# A Minibinder at the Strand Edge of TolB

The target was the translocation protein TolB, a periplasmic component of the Tol–Pal system of Gram-negative bacteria. The site comprised a strand available for backbone pairing and its neighbouring strands and loops, rich in charged side chains.

Target sequence, possibly a single domain: MPLEGSSQQLPAPPAGVQQRRLTHSRGVALQPRHWLRAAPDGSQIAFLMADAAEVIQLWTVSPNGGEPRQITRLSHSIQSAFSWHPDGQAIAFICDNSVMRCDVESGACQRLTRRTEEAPSGDAVVWSPDGTQIAYMREVNGWRQLFTVAAVTA

Starting 79-residue minibinder: GKNVYPLSFEQKGNRVIANIYTEEPLSLKRLREVAKIARKKAKKEIEKIKKSGKKIKKPEISVEVHVGEPGPPESIIEQ

Computed backbone of the complex, before any changes:
């Protein structure tokens, strides 16, 4: 079956508006607040979707259509919103209770913080403008606090 | 100097994960280079799994780098 509501006709768009369906895969309920981010150059849309093993992975698809490409093949579901690196070559997210960076070309992931008993907050993961650091949040004594981690060495 | 990284393998279903351990984050260029080597070694690990009689169908390879964790000394990756 295609995505959720797969046999459903989409509503007609308003006059003068073009509509395009980009995915036809089996739908899996994804957390609503985390799902889409365009690459900085507009060439790709990244989104989260479960793989065949029910693990939520990072995928990309061209806004012009074509087959979605699975980027990550992680052993644990991605737990967060994600953020494109400013140069479009990497994406940051939370997975396996740690901050990770994924290389979009190869799908290789780098765990940048130690795995902890409780996950960092899944609500925000953001690159610095120069692409050298990733900001994220953790709860400390009931309050969310901001942290950064270096994504590359100086 | 050579960059030598501990390496371990883990099977989860049909996925073989190559875990690489580094002291500091890798640049994307380095990550791509290391991932190539890790995937070649993972293919050999898949052959060992098949010879052991364990089931693995349509195996997938994943590469994960662990920054700031000491890895096991079982295998290494060299540049």
């Amino acid at each position: 079956m295609p995505l959720e509501g797969s046999s459903q006709q989409l509503p007609a768009p308003p006059a003068g508006v073009q509509q395009r369906r980009l995915t036809h895969s089996r739908g899996v309920a994804l957390q609503p607040r985390h799902w889409l981010r365009a690459a900085p150059d507009g060439s790709q849309i990244a989104f989260l979707m479960a793989d065949a093993a029910e693990v939520i992975q990072l995928w990309t698809v061209s806004p012009n259509g074509g087959e979605p490409r699975q980027i990550t093949r992680l052993s644990h579901s991605i737990q967060s919103a994600f953020s494109w690196h400013p140069d479009g070559q990497a994406i940051a997210f939370i997975c396996d209770n740690s901050v990770m960076r994924c290389d979009v070309e190869s799908g290789a992931c780098q765990r940048l913080t130690r795995r902890t008993e409780e996950a960092p907050s899944g609500d925000a993961v953001v690159w610095s403008p120069d692409g050298t650091q990733i900001a994220y949040m953790r709860e400390v004594n009931g309050w969310r606090q901001l942290f950064t981690v270096a994504a590359v060495t100086a | 100097g050579k960059n030598v990284y501990p390496l371990s393998f883990e099977q989860k279903g049909n996925r073989v994960i190559a875990n690489i351990y580094t002291e500091e984050p890798l640049s994307l260029k380095r990550l791509r280079e290391v991932a190539k080597i890790a995937r070649k070694k993972a293919k050999k690990e898949i052959e060992k799994i098949k010879k052991s009689g364990k089931k693995i169908k349509k195996p997938e390879i994943s590469v994960e780098v662990h920054v700031g964790e000491p890895g096991p000394p079982e295998s290494i990756i060299e540049q």

Every structure and binding effect here was a prediction, presumably a reasonable guess, and none was measured.

The binder's third strand initially paired with target Cys109 and Arg111, its helix faced target Gln89, Asp103 and Glu105, and its Arg15 reached target Asp51. Each round applied two edits to the best design so far.

## The loop before the helix and the pairing strand

Round 1 combined E24S and L26E, and the modelled interaction became much weaker. In the binder's loop, Glu24 had rested on target Thr153, while the Leu26 backbone hydrogen-bonded to target Arg101 and Gln110. The variant could not be placed reliably, leaving its contacts unknown. Replacing a hydrophobic leucine with a charge may have unsettled the loop.

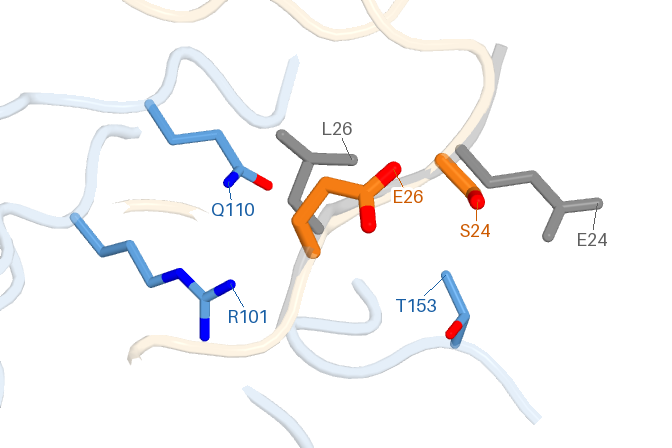
L26E and E24S near target Arg101, Gln110 and Thr153, with old side chains gray, new ones orange and target residues blue. These views use one predicted model apiece and draw its polar contacts as dashes; some don't hold up in repeat predictions, and the text doesn't count them.

In round 2, S62A and H66N made the modelled interaction much stronger. On the pairing strand, Ala62 gave up serine's hydrogen bond to the target Arg73 backbone but still packed against that residue. Asn66 preserved histidine's hydrogen bond to target Arg111, and binder Glu69 gained a salt bridge to target Arg115. Smaller side chains may have let the strand settle better, though neither edit could be credited alone. Both were carried forward.

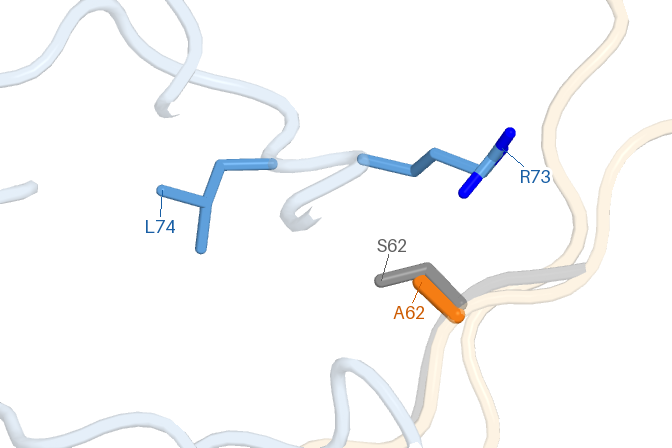
S62A beside target Arg73 and Leu74.

Round 3 brought V65I and E69D, which weakened the modelled interaction. Ile65 retained valine's backbone bonds to target Cys109 and Arg111 and its packing on Gln110. Asp69, however, lost the bridge to target Arg115, probably because aspartate is one carbon shorter.

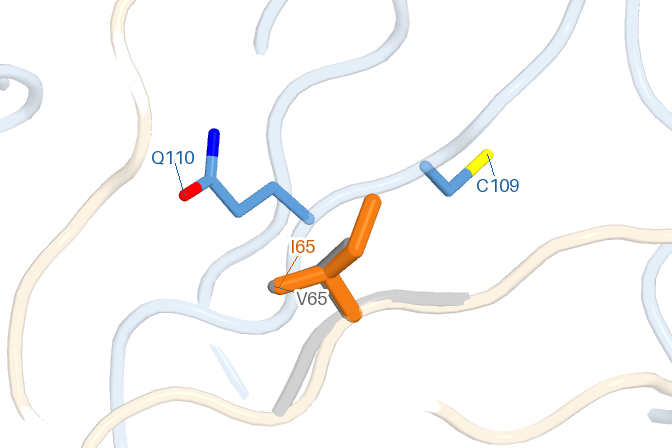
V65I beside target Cys109 and Gln110.

With K12V and E64N in round 4, the modelled interaction was again weaker. Lys12, on the binder's first strand, had packed on target Ser75, which valine only grazed. The shorter, neutral Asn64 gave up glutamate's salt bridge to target Arg111, a plausible cost on so arginine-rich a surface.

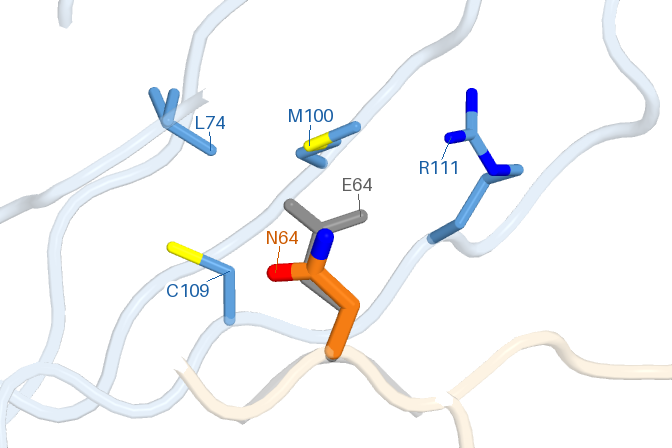
E64N among target Leu74, Met100, Cys109 and Arg111.

Round 5 tried N66H and G68N, and the modelled interaction weakened sharply. The restored histidine still hydrogen-bonded to target Arg111, but binder Glu64 lost its bridge to that arginine. Asn68 forfeited glycine's backbone bond to target Arg114, suggesting that the end of the strand relied on glycine's conformational freedom.

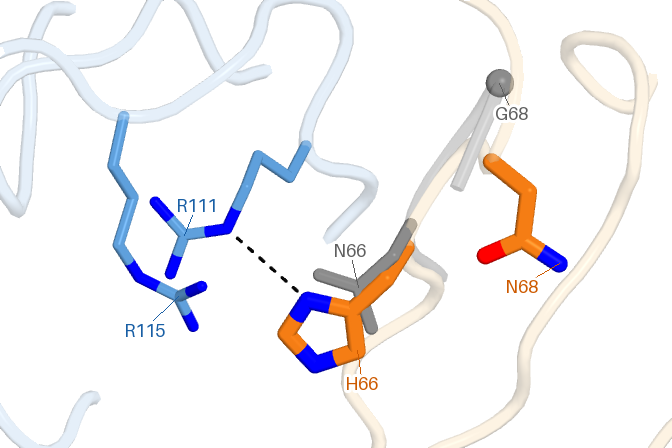
N66H and G68N near target Arg111 and Arg115.

## Around target Arg73, Leu112 and Gln89

R15N and E60F, in round 6, left the modelled interaction far weaker. From the binder's second strand, Arg15 had formed a salt bridge with target Asp51 and hydrogen bonds to the backbone of Arg73 and Leu74. Asparagine, lacking both charge and reach, merely brushed Arg73. Phe60 still packed on target Arg73 but could not reproduce glutamate's salt bridge.

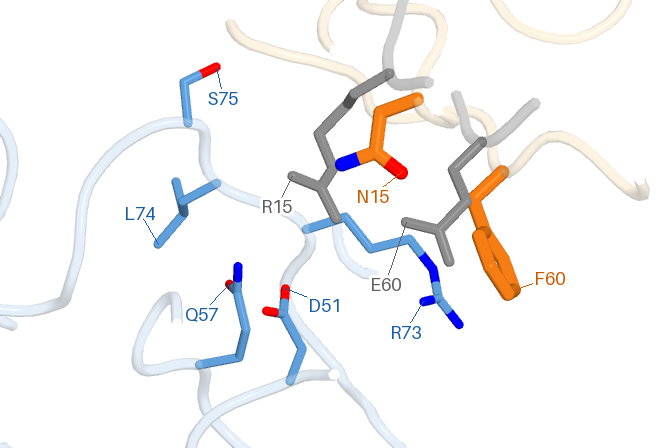
R15N and E60F near target Asp51, Arg73 and Leu74.

Round 7 paired P25Y with E64W and greatly weakened the modelled interaction. Binder Pro25 had nestled against target Leu112, Ala151 and Val152, and Glu64 had bridged to target Arg111. No dependable binding arrangement emerged; the large aromatic rings perhaps crowded the site.

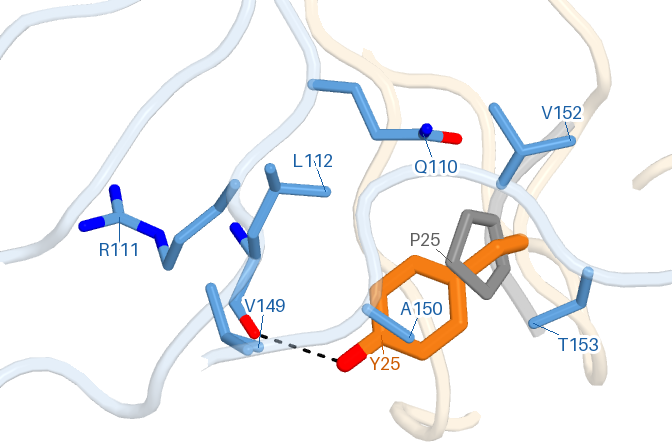
P25Y near target Leu112, Ala150 and Val152.

After L28N and K57E in round 8, the modelled interaction was stronger. Leu28, in the binder's helix, had lain against target Gln89, Ala90 and Asp103. Asparagine instead hydrogen-bonded to target Gln89 and Arg101, although the binder's Leu26 backbone released Arg101. An amide plausibly suited this polar patch better than a hydrocarbon. Loop position 57 had no lasting target contact before or after, but an indirect contribution remained possible. Both edits joined the best design so far.

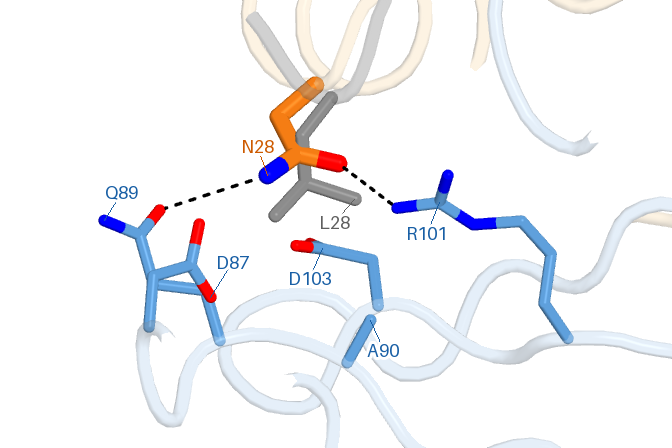
L28N among target Gln89, Ala90, Arg101 and Asp103.

## The outer loops and the Arg111 region

Round 9 introduced N14D and P70E, and the modelled interaction grew weaker. Binder position 14 stayed clear of the target, while Glu70 lost proline's faint touch on target Arg114. These contacts explained little, though proline may have steadied the loop.

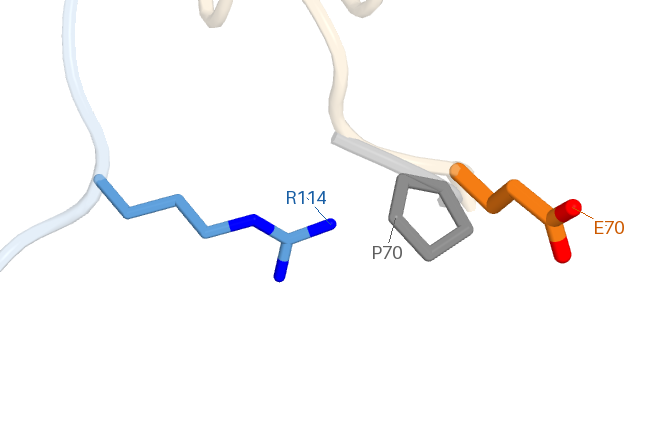
P70E near target Arg114.

E74K and I76H weakened the modelled interaction in round 10. Neither position in the binder's tail held a persistent target contact before or after, so the cause was unclear.

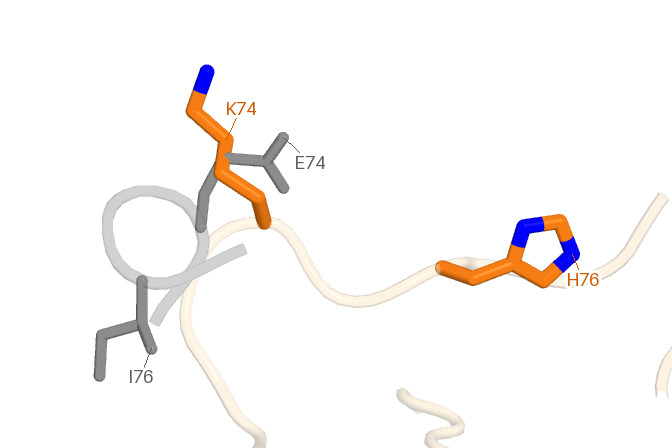
E74K and I76H, with no target residue close enough to draw.

For round 11, the edits were E24K and N66Y, and the modelled interaction became far weaker. Lys24 reached target Thr153, which Glu24 no longer contacted, and Tyr66 added packing to the hydrogen bond with target Arg111. Yet binder Glu69 lost its bridge to target Arg115, and binder Arg15 stopped packing on target Leu74. Local gains apparently came at the expense of the wider fit.

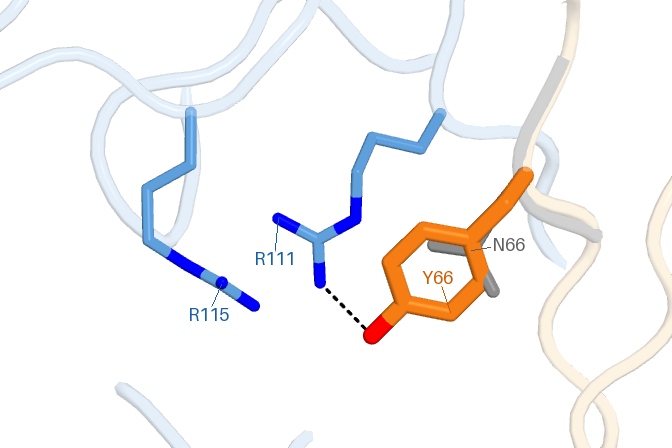
N66Y beside target Arg111 and Arg115.

Round 12, with S75N and Q79V, left the modelled interaction essentially unchanged. Neither tail position engaged the target steadily in either design. Binder Leu31 picked up packing on target Asp103, but the edits were not retained.

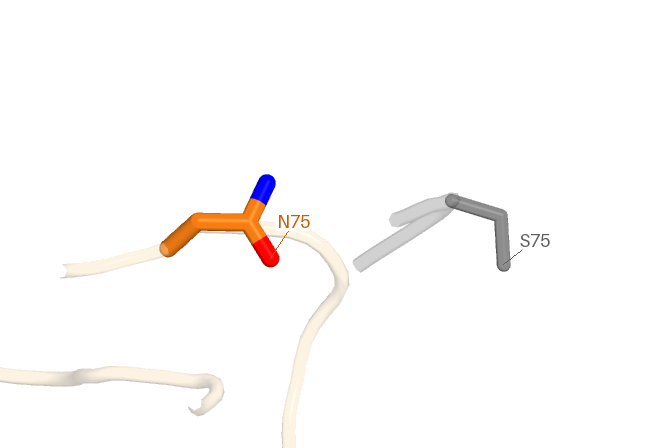
S75N with the old binder laid onto the new pose and no target residue close enough to draw.

## The central strand and its flanks

L31Y and V65L made the modelled interaction much weaker in round 13. Leu31 of the binder's helix had packed on target Ala108 and Gln110, beside the strand pairing made by Val65. The variant had no trustworthy placement. Tyrosine may have been too bulky, and leucine favors strands less than valine or isoleucine does.

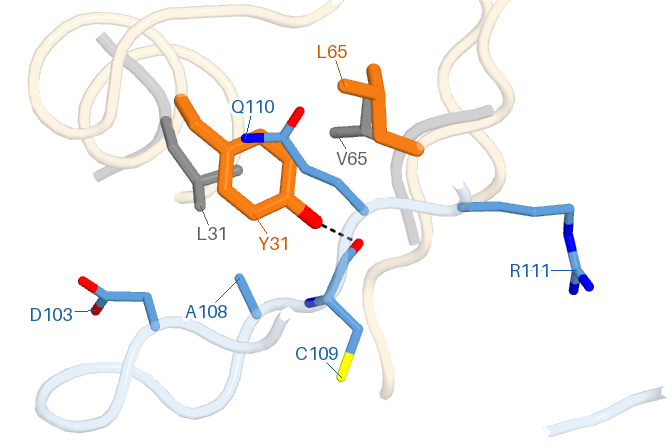
L31Y and V65L near target Ala108, Cys109, Gln110 and Arg111.

In round 14, E64G and P70A weakened the modelled interaction severely. Gly64 lost the salt bridge to target Arg111, and Ala70 lost proline's light contact with target Arg114. The binder shifted, and its Glu69 let go of target Arg114 and Arg115. Added flexibility probably compounded the missing charge.

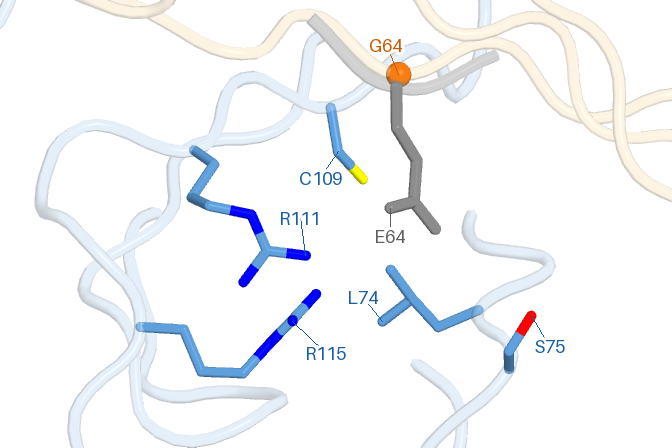
E64G near target Cys109, Arg111 and Arg115.

Round 15 joined R39K to N66Y, giving a much weaker modelled interaction. In the helix, Lys39 kept arginine's hydrogen bond to the target Ser106 backbone, while Tyr66 again bonded to and packed on target Arg111. Binder Asn28 gained contact with target Asp103, but binder Arg15 and Val67 lost their holds on target Leu74 and Leu112, respectively. Two large losses involving tyrosine cast suspicion on its bulk, although it was never tested alone.

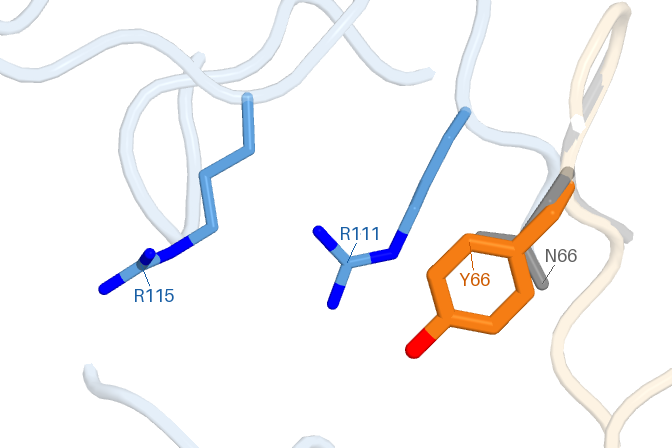
N66Y alongside target Arg111 and Arg115.

The modelled interaction was far weaker with P25H and L26T in round 16. Binder Pro25 had packed on target Leu112 and Val152, and the Leu26 backbone had bonded to target Gln110. As with the earlier changes at these positions, the binder's placement was uncertain, suggesting that the proline–leucine pair shaped this loop.

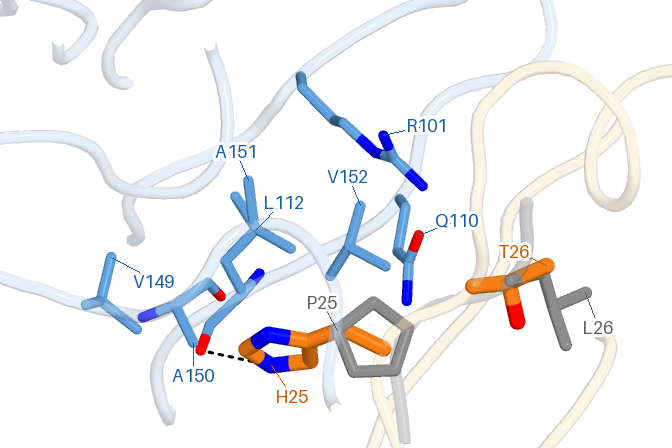
P25H and L26T near target Gln110, Leu112 and Val152.

Round 17 made the edits R15A and E24P, and the modelled interaction weakened greatly. Alanine abandoned all of arginine's contacts with target Asp51, Arg73 and Leu74, whereas position 24 made no stable contact with either side chain. Together with round 6, this pointed to Arg15 as a likely anchor.

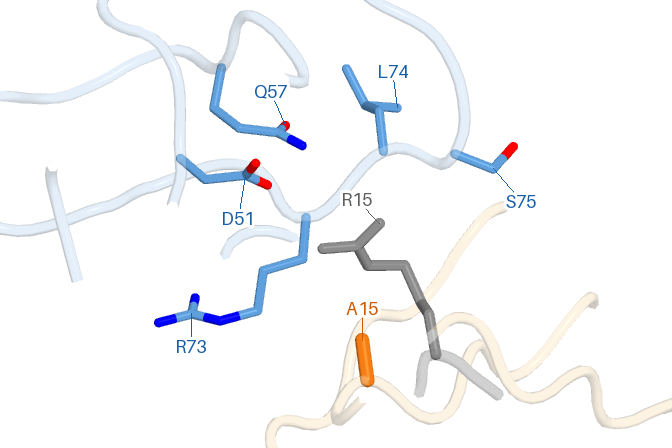
R15A near target Asp51, Arg73 and Leu74.

E60P and E64Q, in round 18, produced a far weaker modelled interaction. Position 60 only skimmed target Arg73 before and after, but binder Arg15 lost its backbone bond and packing there, perhaps because proline distorted the adjacent strand. Gln64 matched glutamate's length without its charge and lost the salt bridge to target Arg111.

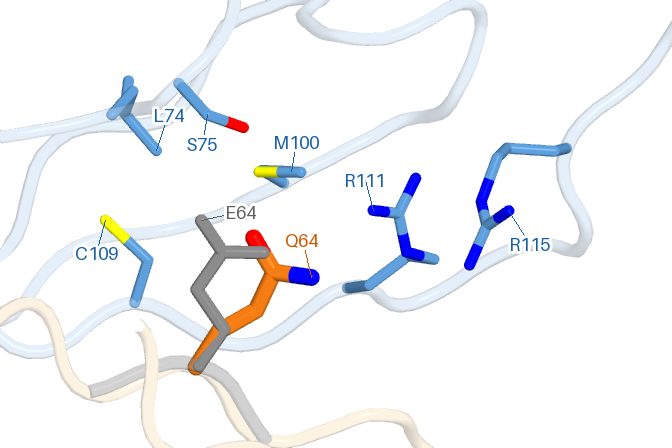
E64Q among target Leu74, Met100, Cys109 and Arg111.

## The whole interface

The best design overall came from round 8 and carried L28N, K57E, S62A and H66N. Its interface was confidently predicted, and its modelled interaction was much stronger than that of the starting design.

Final sequence: GKNVYPLSFEQKGNRVIANIYTEEPLSNKRLREVAKIARKKAKKEIEKIKKSGKKIEKPEIAVEVNVGEPGPPESIIEQ

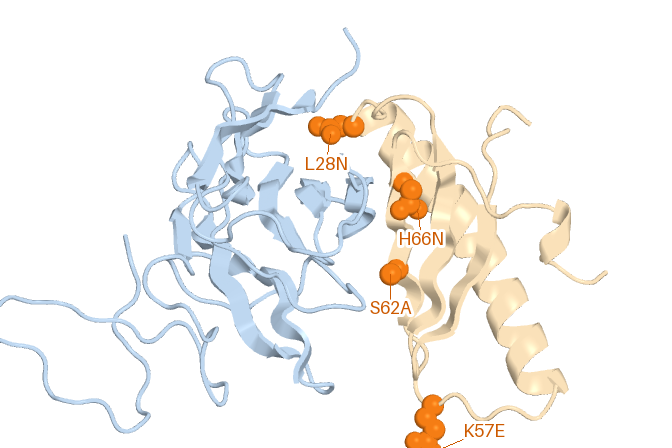
The final complex, with the target pale blue, the binder pale orange and side chains that differ from the start as orange spheres.

Because edits came in pairs, preferences at single positions remained inferences. The predictions favored a binder strand whose Val63, Val65 and Val67 paired with target Cys109 and Arg111, with compact Ala62 and Asn66 alongside and Gly68 at its end. They also favored long, charged side chains: binder Glu64 for target Arg111, Glu69 for Arg115, and Arg15 for Asp51 and the nearby backbone.

In the helix, the favored arrangement set a small amide at binder position 28 against target Gln89 and Arg101, with Leu31 on target Ala108 and Gln110. The unedited binder Arg32 bridged to target Asp103 and Glu105. Binder Pro25 and Leu26 supplied a nonpolar loop beside target Leu112 and Gln110.

The predictions argued against shortening or neutralizing the side chains at binder positions 15, 64 and 69, altering the proline–leucine loop, or placing bulky rings at positions 25, 31, 64 and 66.